Designing a minibinder against a Mucilaginibacter response regulatory domain

A tyrosine stands out at this site, on a helix between a glycine-rich loop and the C-terminal tail of the target, a response regulatory domain-containing protein from Mucilaginibacter. All structures and binding effects here were computed, and none was measured.

Target sequence: MEPINILAIGTNTEILPVILRLLNNKPGWQATGASSLTEALAFGSDQKFDLVLIGGGIDNNETLIIKESFIGTPIAIHYGGGSGLLYAEVYQALNIMPE

Starting binder, 84 residues: SIVLRLAKKVKNEKDFEKFLDKMFNFVLERKLTRKDMEEFLKFAAEFIKGVKDKETRERFKSYLLFIVRAFLHIEAKEKAAANQ

Predicted starting complex, target first:
């Protein structure tokens, strides 16, 4: 079974690794971290993702650029809640249910 | 009830987000009964009615609806497994 590839974007270099660990803890999920818009766009040009997760430190203008750069890919926004809401945001964006 | 005890601690929208987070973790951990979910739904729906900001209210409604759907999904899945 092929993994679900998630691009997680966030500028806080202490929080982003925590987000990646939480996402990678789910069977069948693989998360790549981008700590800036530039890094996110570079990853997007290099591989295909099933979901883009926008986290902290990304403003409205940057969000619009991400949406335009990843047309056709679902976007989730993480509003800074705990692990439960992080997973809920991903499940909703992918239109899947937890196991 | 664990749901009502947690609900008593909710004073504002930040508390409510934490409450939703804990509730979804409880759903994933299979720690809630149908009665717990009814108490949760009743409290959460009432809290959301009082949220003034439309975008925040819709976000909270989206979380609430998804948490309930996930509970029912897990409940149905466990019932099917028990019947095998």
């Amino acid at each position: 079974m092929e993994p679900i590839n998630i691009l997680a974007i966030g500028t806080n270099t202490e929080i982003l690794p925590v987000i990646l660990r939480l996402l990678n803890n789910k069977p069948g999920w693989q998360a790549t971290g981008a700590s800036s818009l530039t890094e996110a766009l570079a990853f997007g040009s290099d591989q295909k993702f099933d979901l883009v997760l926008i986290g902290g430190g990304i403003d409205n203008n940057e969000t619009l650029i991400i949406k335009e750069s990843f047309i056709g890919t679902p976007i989730a926004i993480h509003y800074g809640g705990g692990s439960g809401l992080l997973y809920a945001e991903v499940y909703q964006a992918l239109n899947i249910m937890p196991e | 009830s664990i749901v009502l005890r947690l609900a008593k601690k909710v004073k504002n929208e930040k508390d409510f987000e934490k409450f939703l987070d804990k509730m979804f973790n409880f759903v994933l951990e299979r720690k809630l009964t149908r009665k717990d979910m009814e108490e949760f739904l009743k409290f959460a729906a009432e809290f959301i009615k009082g949220v003034k900001d439309k975008e925040t209210r819709e976000r909270f409604k989206s979380y609430l609806l998804f948490i309930v759907r996930a509970f029912l999904h897990i409940e149905a899945k466990e019932k099917a497994a028990a019947n095998q």

That tyrosine is Tyr91. Below, Lys26 and residues numbered 79 or higher belong to the target, and all others to the binder, which docked through helices 2 and 4. Each trial was compared with the parent sequence, the best design up to that point.

Trial 1. R59F and A70Q changed helix 4, where Arg59 lay against target Tyr79 and Ala70 against Pro98. The pair was predicted to be very harmful. No reliable binding mode emerged. Losing the charge or crowding the proline could each have been responsible.

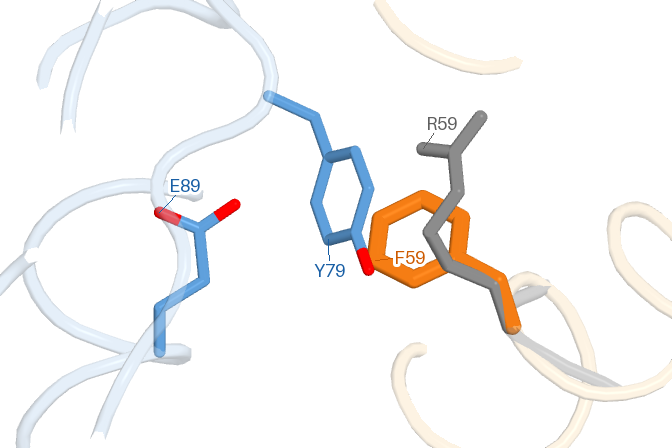
R59F overlaid on the parent's pose near Tyr79 and Glu89, with the old side chain gray, the new one orange and target residues blue. Here and below, any dashes link polar atoms that lie close in one sampled model; a bond that most other predictions lack is treated as absent in the text.

Trial 2. F24Y, R30I and R59K came together. Phe24, on helix 2, touched Gly84, Tyr87, Ala88, Tyr91 and Pro98; loop residue Arg30 hydrogen-bonded to the Glu99 backbone; Arg59 met Tyr79. The variant scored far below the parent. Its placement was uncertain, though a hydroxyl might fit poorly in that largely nonpolar patch.

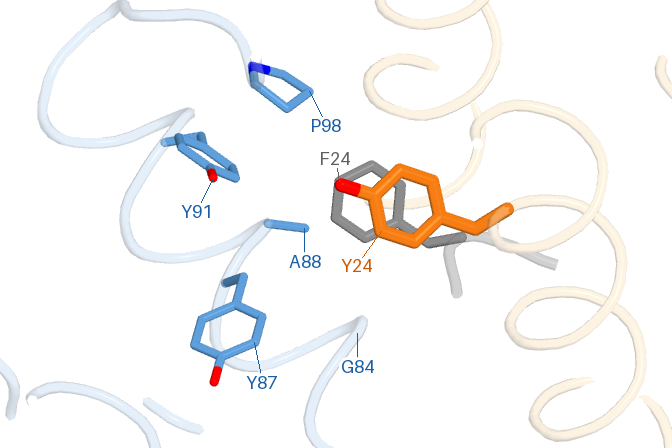
F24Y with target Gly84, Tyr87, Ala88, Tyr91 and Pro98.

Trial 3. L20T and I74V shrank side chains that only grazed Leu85 and Pro98, respectively. A large predicted loss followed. Thr20 still brushed Leu85 and Val74 had no lasting contact, changes too small to explain the result.

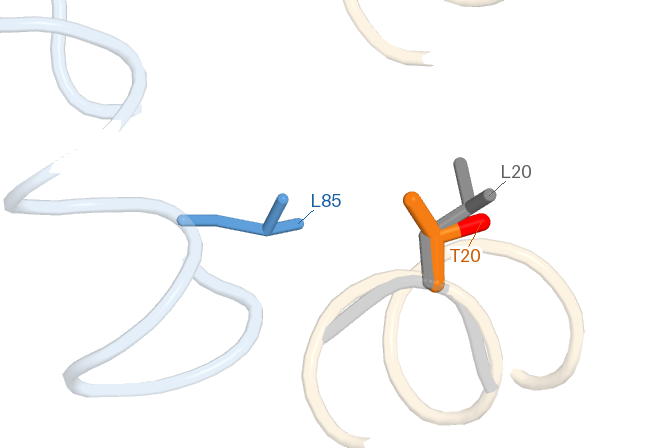
L20T beside target Leu85.

Trial 4. E17P, D21A and N25H altered helix 2. Asp21 touched Gly82 and Leu85 and hydrogen-bonded to the Gly84 and Leu85 backbone, while Glu17 and Asn25 made glancing contacts nearby. This was expected to be a much weaker binder. Ala21 still touched the target but could not supply those hydrogen bonds, and proline may have disturbed the binder's helix.

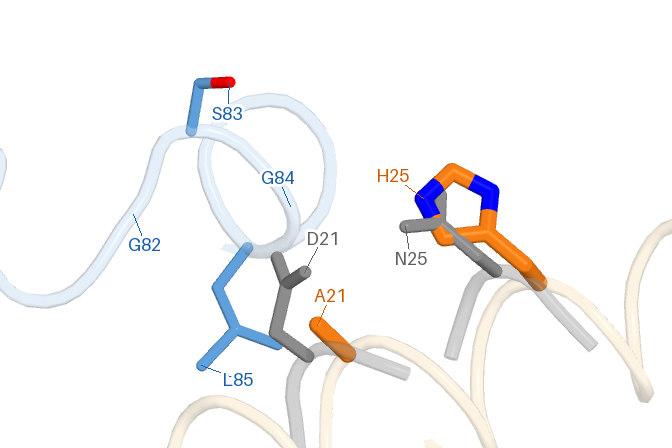
D21A and N25H near target Gly82, Ser83, Gly84 and Leu85.

Trial 5. R59Q and K77I removed positive side chains resting on Tyr79 and Glu99. The predicted loss was large. With no dependable model of the complex, it was only a guess that the nearby acidic groups favored those charges.

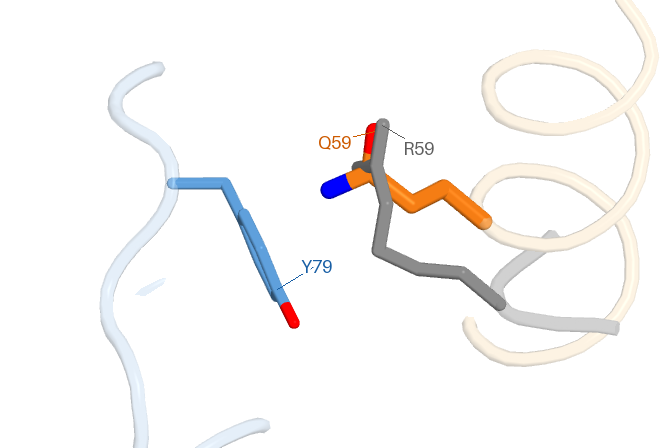
R59Q beside target Tyr79.

Trial 6. S62K, R69K and K77E lay along helix 4, where Ser62 hydrogen-bonded to Gln92, Arg69 touched Met97 and Lys77 touched Glu99. The design scored well below the parent. Lys62 kept only the backbone bond, Lys69 stayed on Met97, and Glu77 lost contact, plausibly repelled by Glu99.

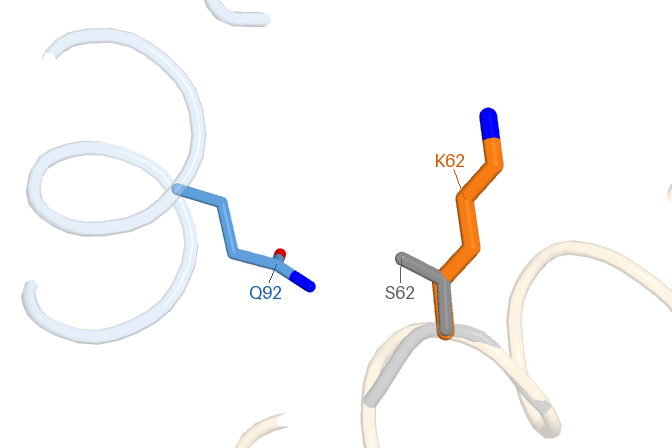
S62K beside target Gln92.

Trial 7. D21E, F24P and R59E replaced the aspartate bonded to the target backbone, the ring on the nonpolar patch and the arginine on Tyr79. They were predicted to be severely harmful. No trustworthy pose remained; a proline inside helix 2 was one likely cause.

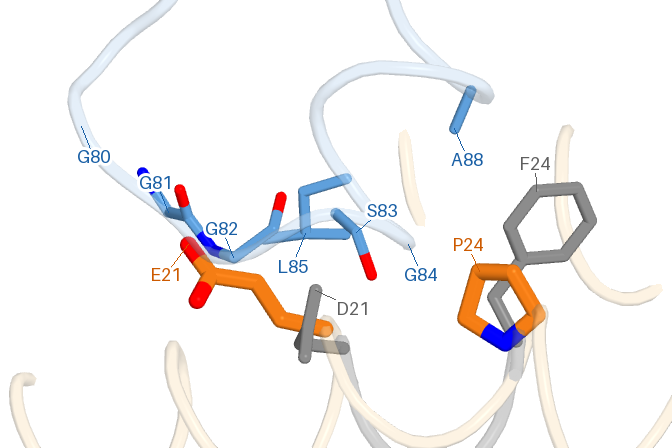
F24P and D21E overlaid on the parent's pose, near target Gly80 through Leu85 and Ala88.

Trial 8. E13D shortened a residue with no steady target contact, and F24M replaced the ring spanning Gly84, Tyr87, Ala88, Tyr91 and Pro98. The result was a predicted gain, and both mutations entered the parent sequence. Met24 kept Gly84, Ala88 and Tyr91, while Asn25 gained a hydrogen bond to Ser83 and Leu28 reached Tyr87. Asp13 remained off the interface, so flexible methionine may have let helix 2 settle better, though it was not tested alone.

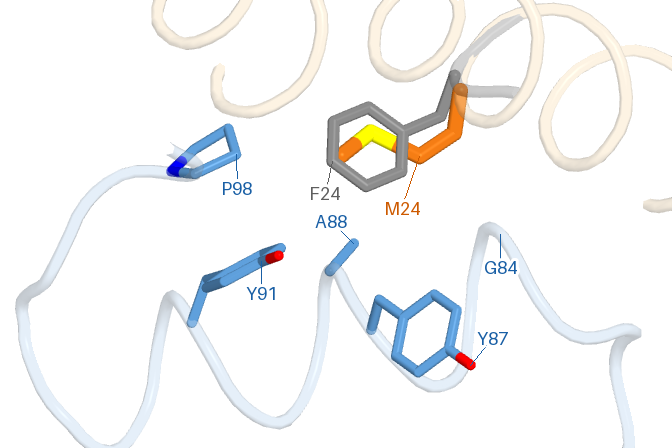
F24M with target Gly84, Tyr87, Ala88, Tyr91 and Pro98.

Trial 9. M24L changed that methionine, and Y63I replaced a helix 4 tyrosine that lay against Leu85 and Glu89 and hydrogen-bonded to the latter. A much weaker binder was expected. Leu24 missed Tyr91, Ile63 kept only Leu85, and the binder's bonds to Ser83 disappeared. The branched side chains probably lacked the reach.

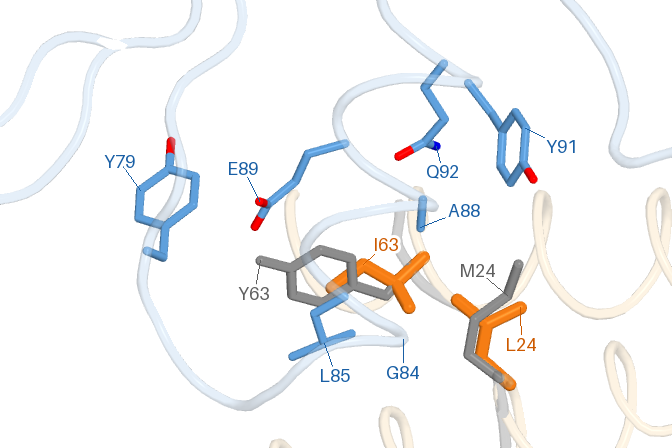
M24L and Y63I near target Leu85, Ala88, Glu89 and Tyr91.

Trial 10. E17A, R69Q and I74F changed Glu17, which grazed Tyr79 and Leu85, Arg69 on Met97, and Ile74, which skimmed Pro98. The set was predicted to be harmless but no improvement, and the parent stayed. Phe74 lay against Pro98 and Glu99 while Gln69 loosened from Met97, perhaps offsetting each other.

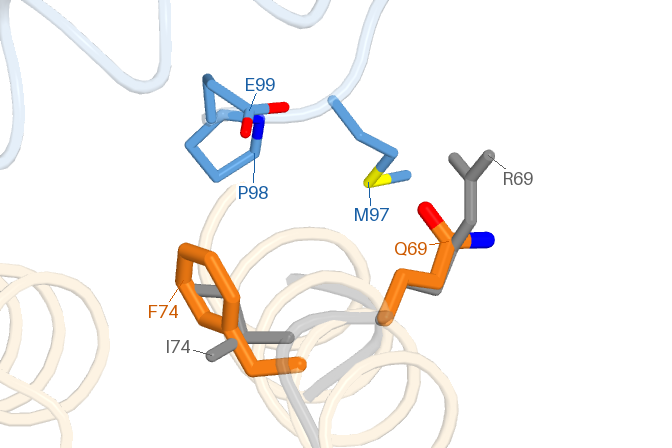
I74F and R69Q beside target Met97, Pro98 and Glu99.

Trial 11. R59D, Y63F and A70M altered the residues on Tyr79, on Leu85 and Glu89, and on Pro98. The variant scored far below the parent. Asp59 hardly reached Tyr79, and Phe63 lacked the hydroxyl for Glu89. Met70 added Tyr91 and Met97 but may have displaced its neighbors, since Met24 lost Tyr91 and Leu28 lost Pro98.

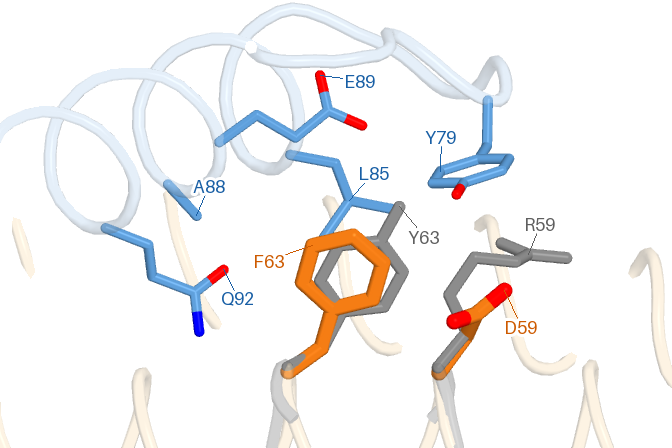
Y63F and R59D near target Tyr79, Leu85 and Glu89.

Trial 12. E17R, D21N and R30K came next. Glu17 grazed Tyr79 and Leu85, Asp21 now bonded to the backbone from Gly82 through Leu85, and Arg30 to that of Glu99. Predicted binding was essentially unchanged, so the parent was retained. Asn21, similar in size to aspartate, held a comparable network. Arg17 bonded to the Tyr79 backbone, possibly balancing the contact Lys30 lost.

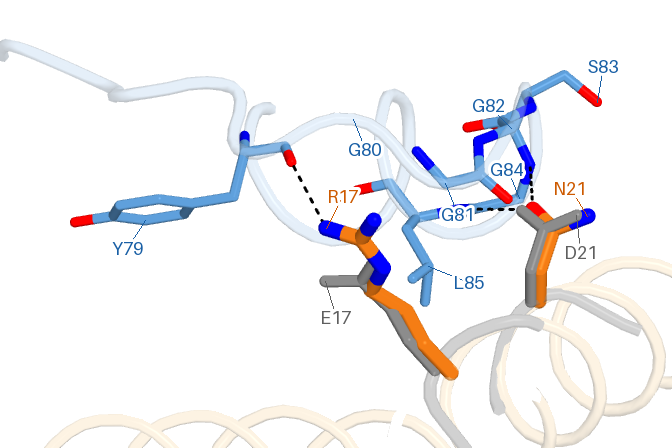
D21N and E17R along target Tyr79 through Leu85.

Trial 13. D21E and R30K changed those same backbone-binding aspartate and arginine residues. This brought a large predicted loss. Glu21 bonded only to Gly82, and Lys30 just brushed Glu99. Since R30K had been tolerated in trial 12, glutamate's extra length was the likelier problem.

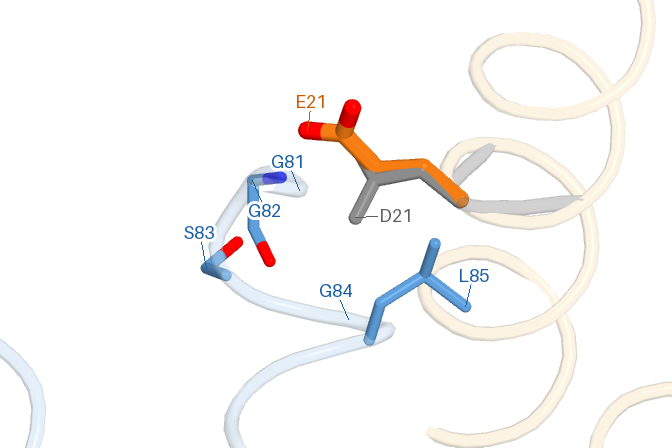
D21E beside target Gly81 through Leu85.

Trial 14. D21I and S62A removed the polar groups bonded to the glycine-rich turn and to Gln92. The pair was predicted to be very harmful. No credible docking was found, consistent with neither replacement having a side chain that can hydrogen-bond.

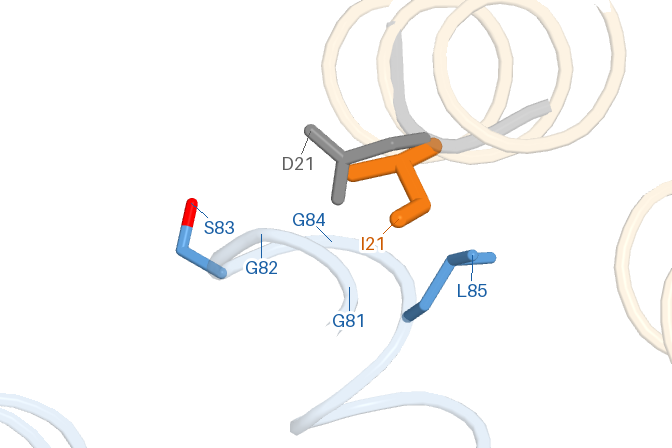
D21I overlaid on the parent's pose beside target Gly81 through Leu85.

Trial 15. D21S, L28E and L65K changed Asp21 at the turn, Leu28 on Tyr87 and Pro98, and Leu65, which had no regular target contact. The design scored above the parent and replaced it. Ser21 bonded to the backbone of Gly81, Gly82, Gly84 and Leu85. Glu28 formed a salt bridge with Lys26 and a hydrogen bond to Tyr91 while still touching Pro98, and Lys65 stayed clear. Either new polar network could have contributed.

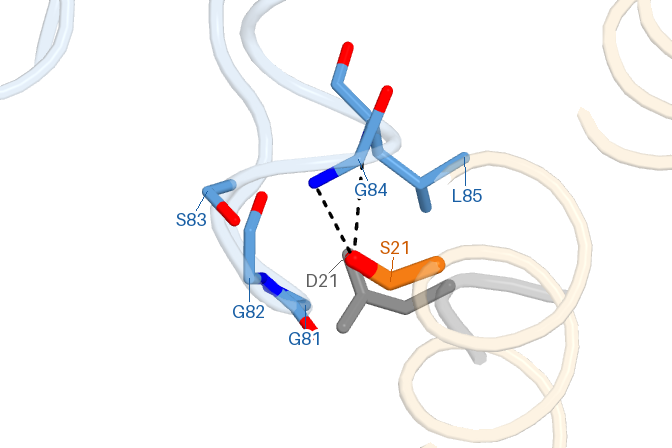
D21S beside target Gly81 through Leu85.

Trial 16. R30Q and R69E replaced the arginines on the Glu99 backbone and Met97. There was no real predicted gain or loss, and the parent stood. Gln30 lost contact, Glu69 only skimmed Met97, and His73 lost a bond to the Pro98 backbone, suggesting that these contacts were dispensable.

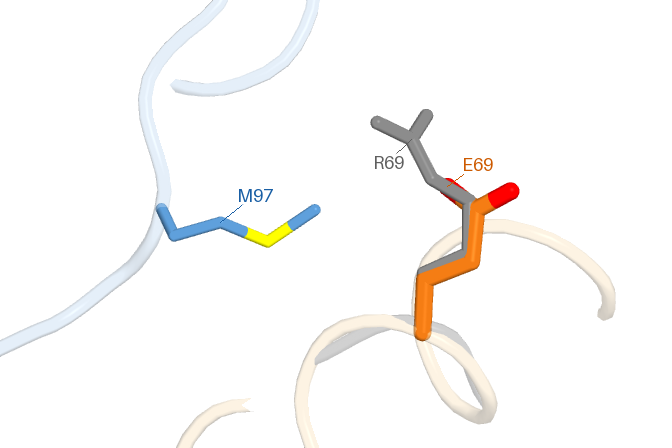
R69E beside target Met97.

Trial 17. K18L, E28R and R30Q changed a lysine grazing Gly81, the glutamate paired with Lys26 and Tyr91, and the arginine on Glu99. The variant was expected to be a far weaker binder. Arg28 touched only Tyr87, and backbone bonds made by Ser21, His73 and Lys77 were lost. With R30Q tolerated in trial 16 and Leu18 still peripheral, charge reversal near Lys26 was the probable cause.

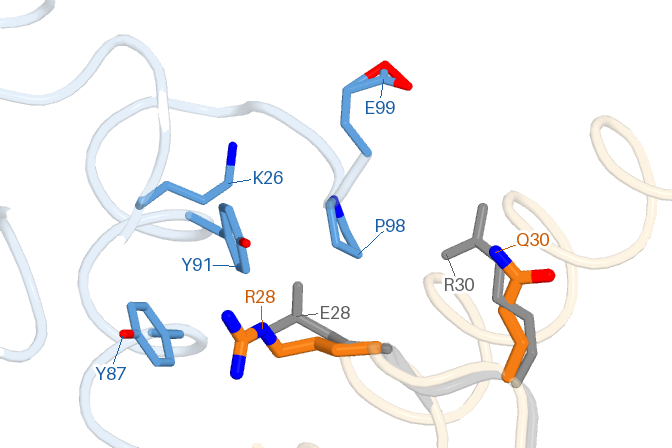
E28R and R30Q with target Lys26, Tyr87, Tyr91, Pro98 and Glu99.

The best design came from trial 15 and carried E13D, D21S, F24M, L28E and L65K. It scored far above the starting binder, with a confidently predicted interface.

Final sequence: SIVLRLAKKVKNDKDFEKFLSKMMNFVEERKLTRKDMEEFLKFAAEFIKGVKDKETRERFKSYLKFIVRAFLHIEAKEKAAANQ

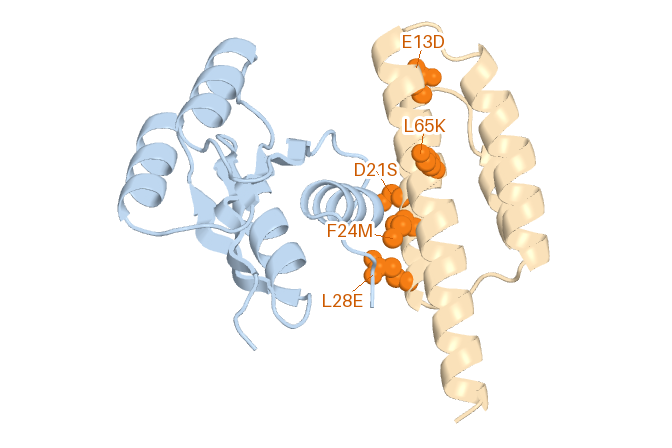
The final complex, with the target pale blue, the binder pale orange and side chains differing from the start as orange spheres.

For this target, the predictions favor a short polar side chain at binder position 21 (serine, aspartate or asparagine) to engage the exposed backbone from Gly81 to Leu85. They favor methionine at 24 against Gly84, Ala88 and Tyr91, and glutamate at 28 for Lys26 and Tyr91. On helix 4 they support keeping Arg59 on Tyr79, Ser62 on Gln92, Tyr63 on Glu89, a small Ala70 on Pro98 and Lys77 by Glu99, although none was changed alone. Phe66, never varied, covered the nonpolar surface from Ala88 to Pro98. Positions 17, 30 and 69 looked tolerant. The predictions argue against glutamate or nonpolar residues at 21, proline within helix 2, positive charge at 28, negative charge at 77 and removing the Tyr63 hydroxyl.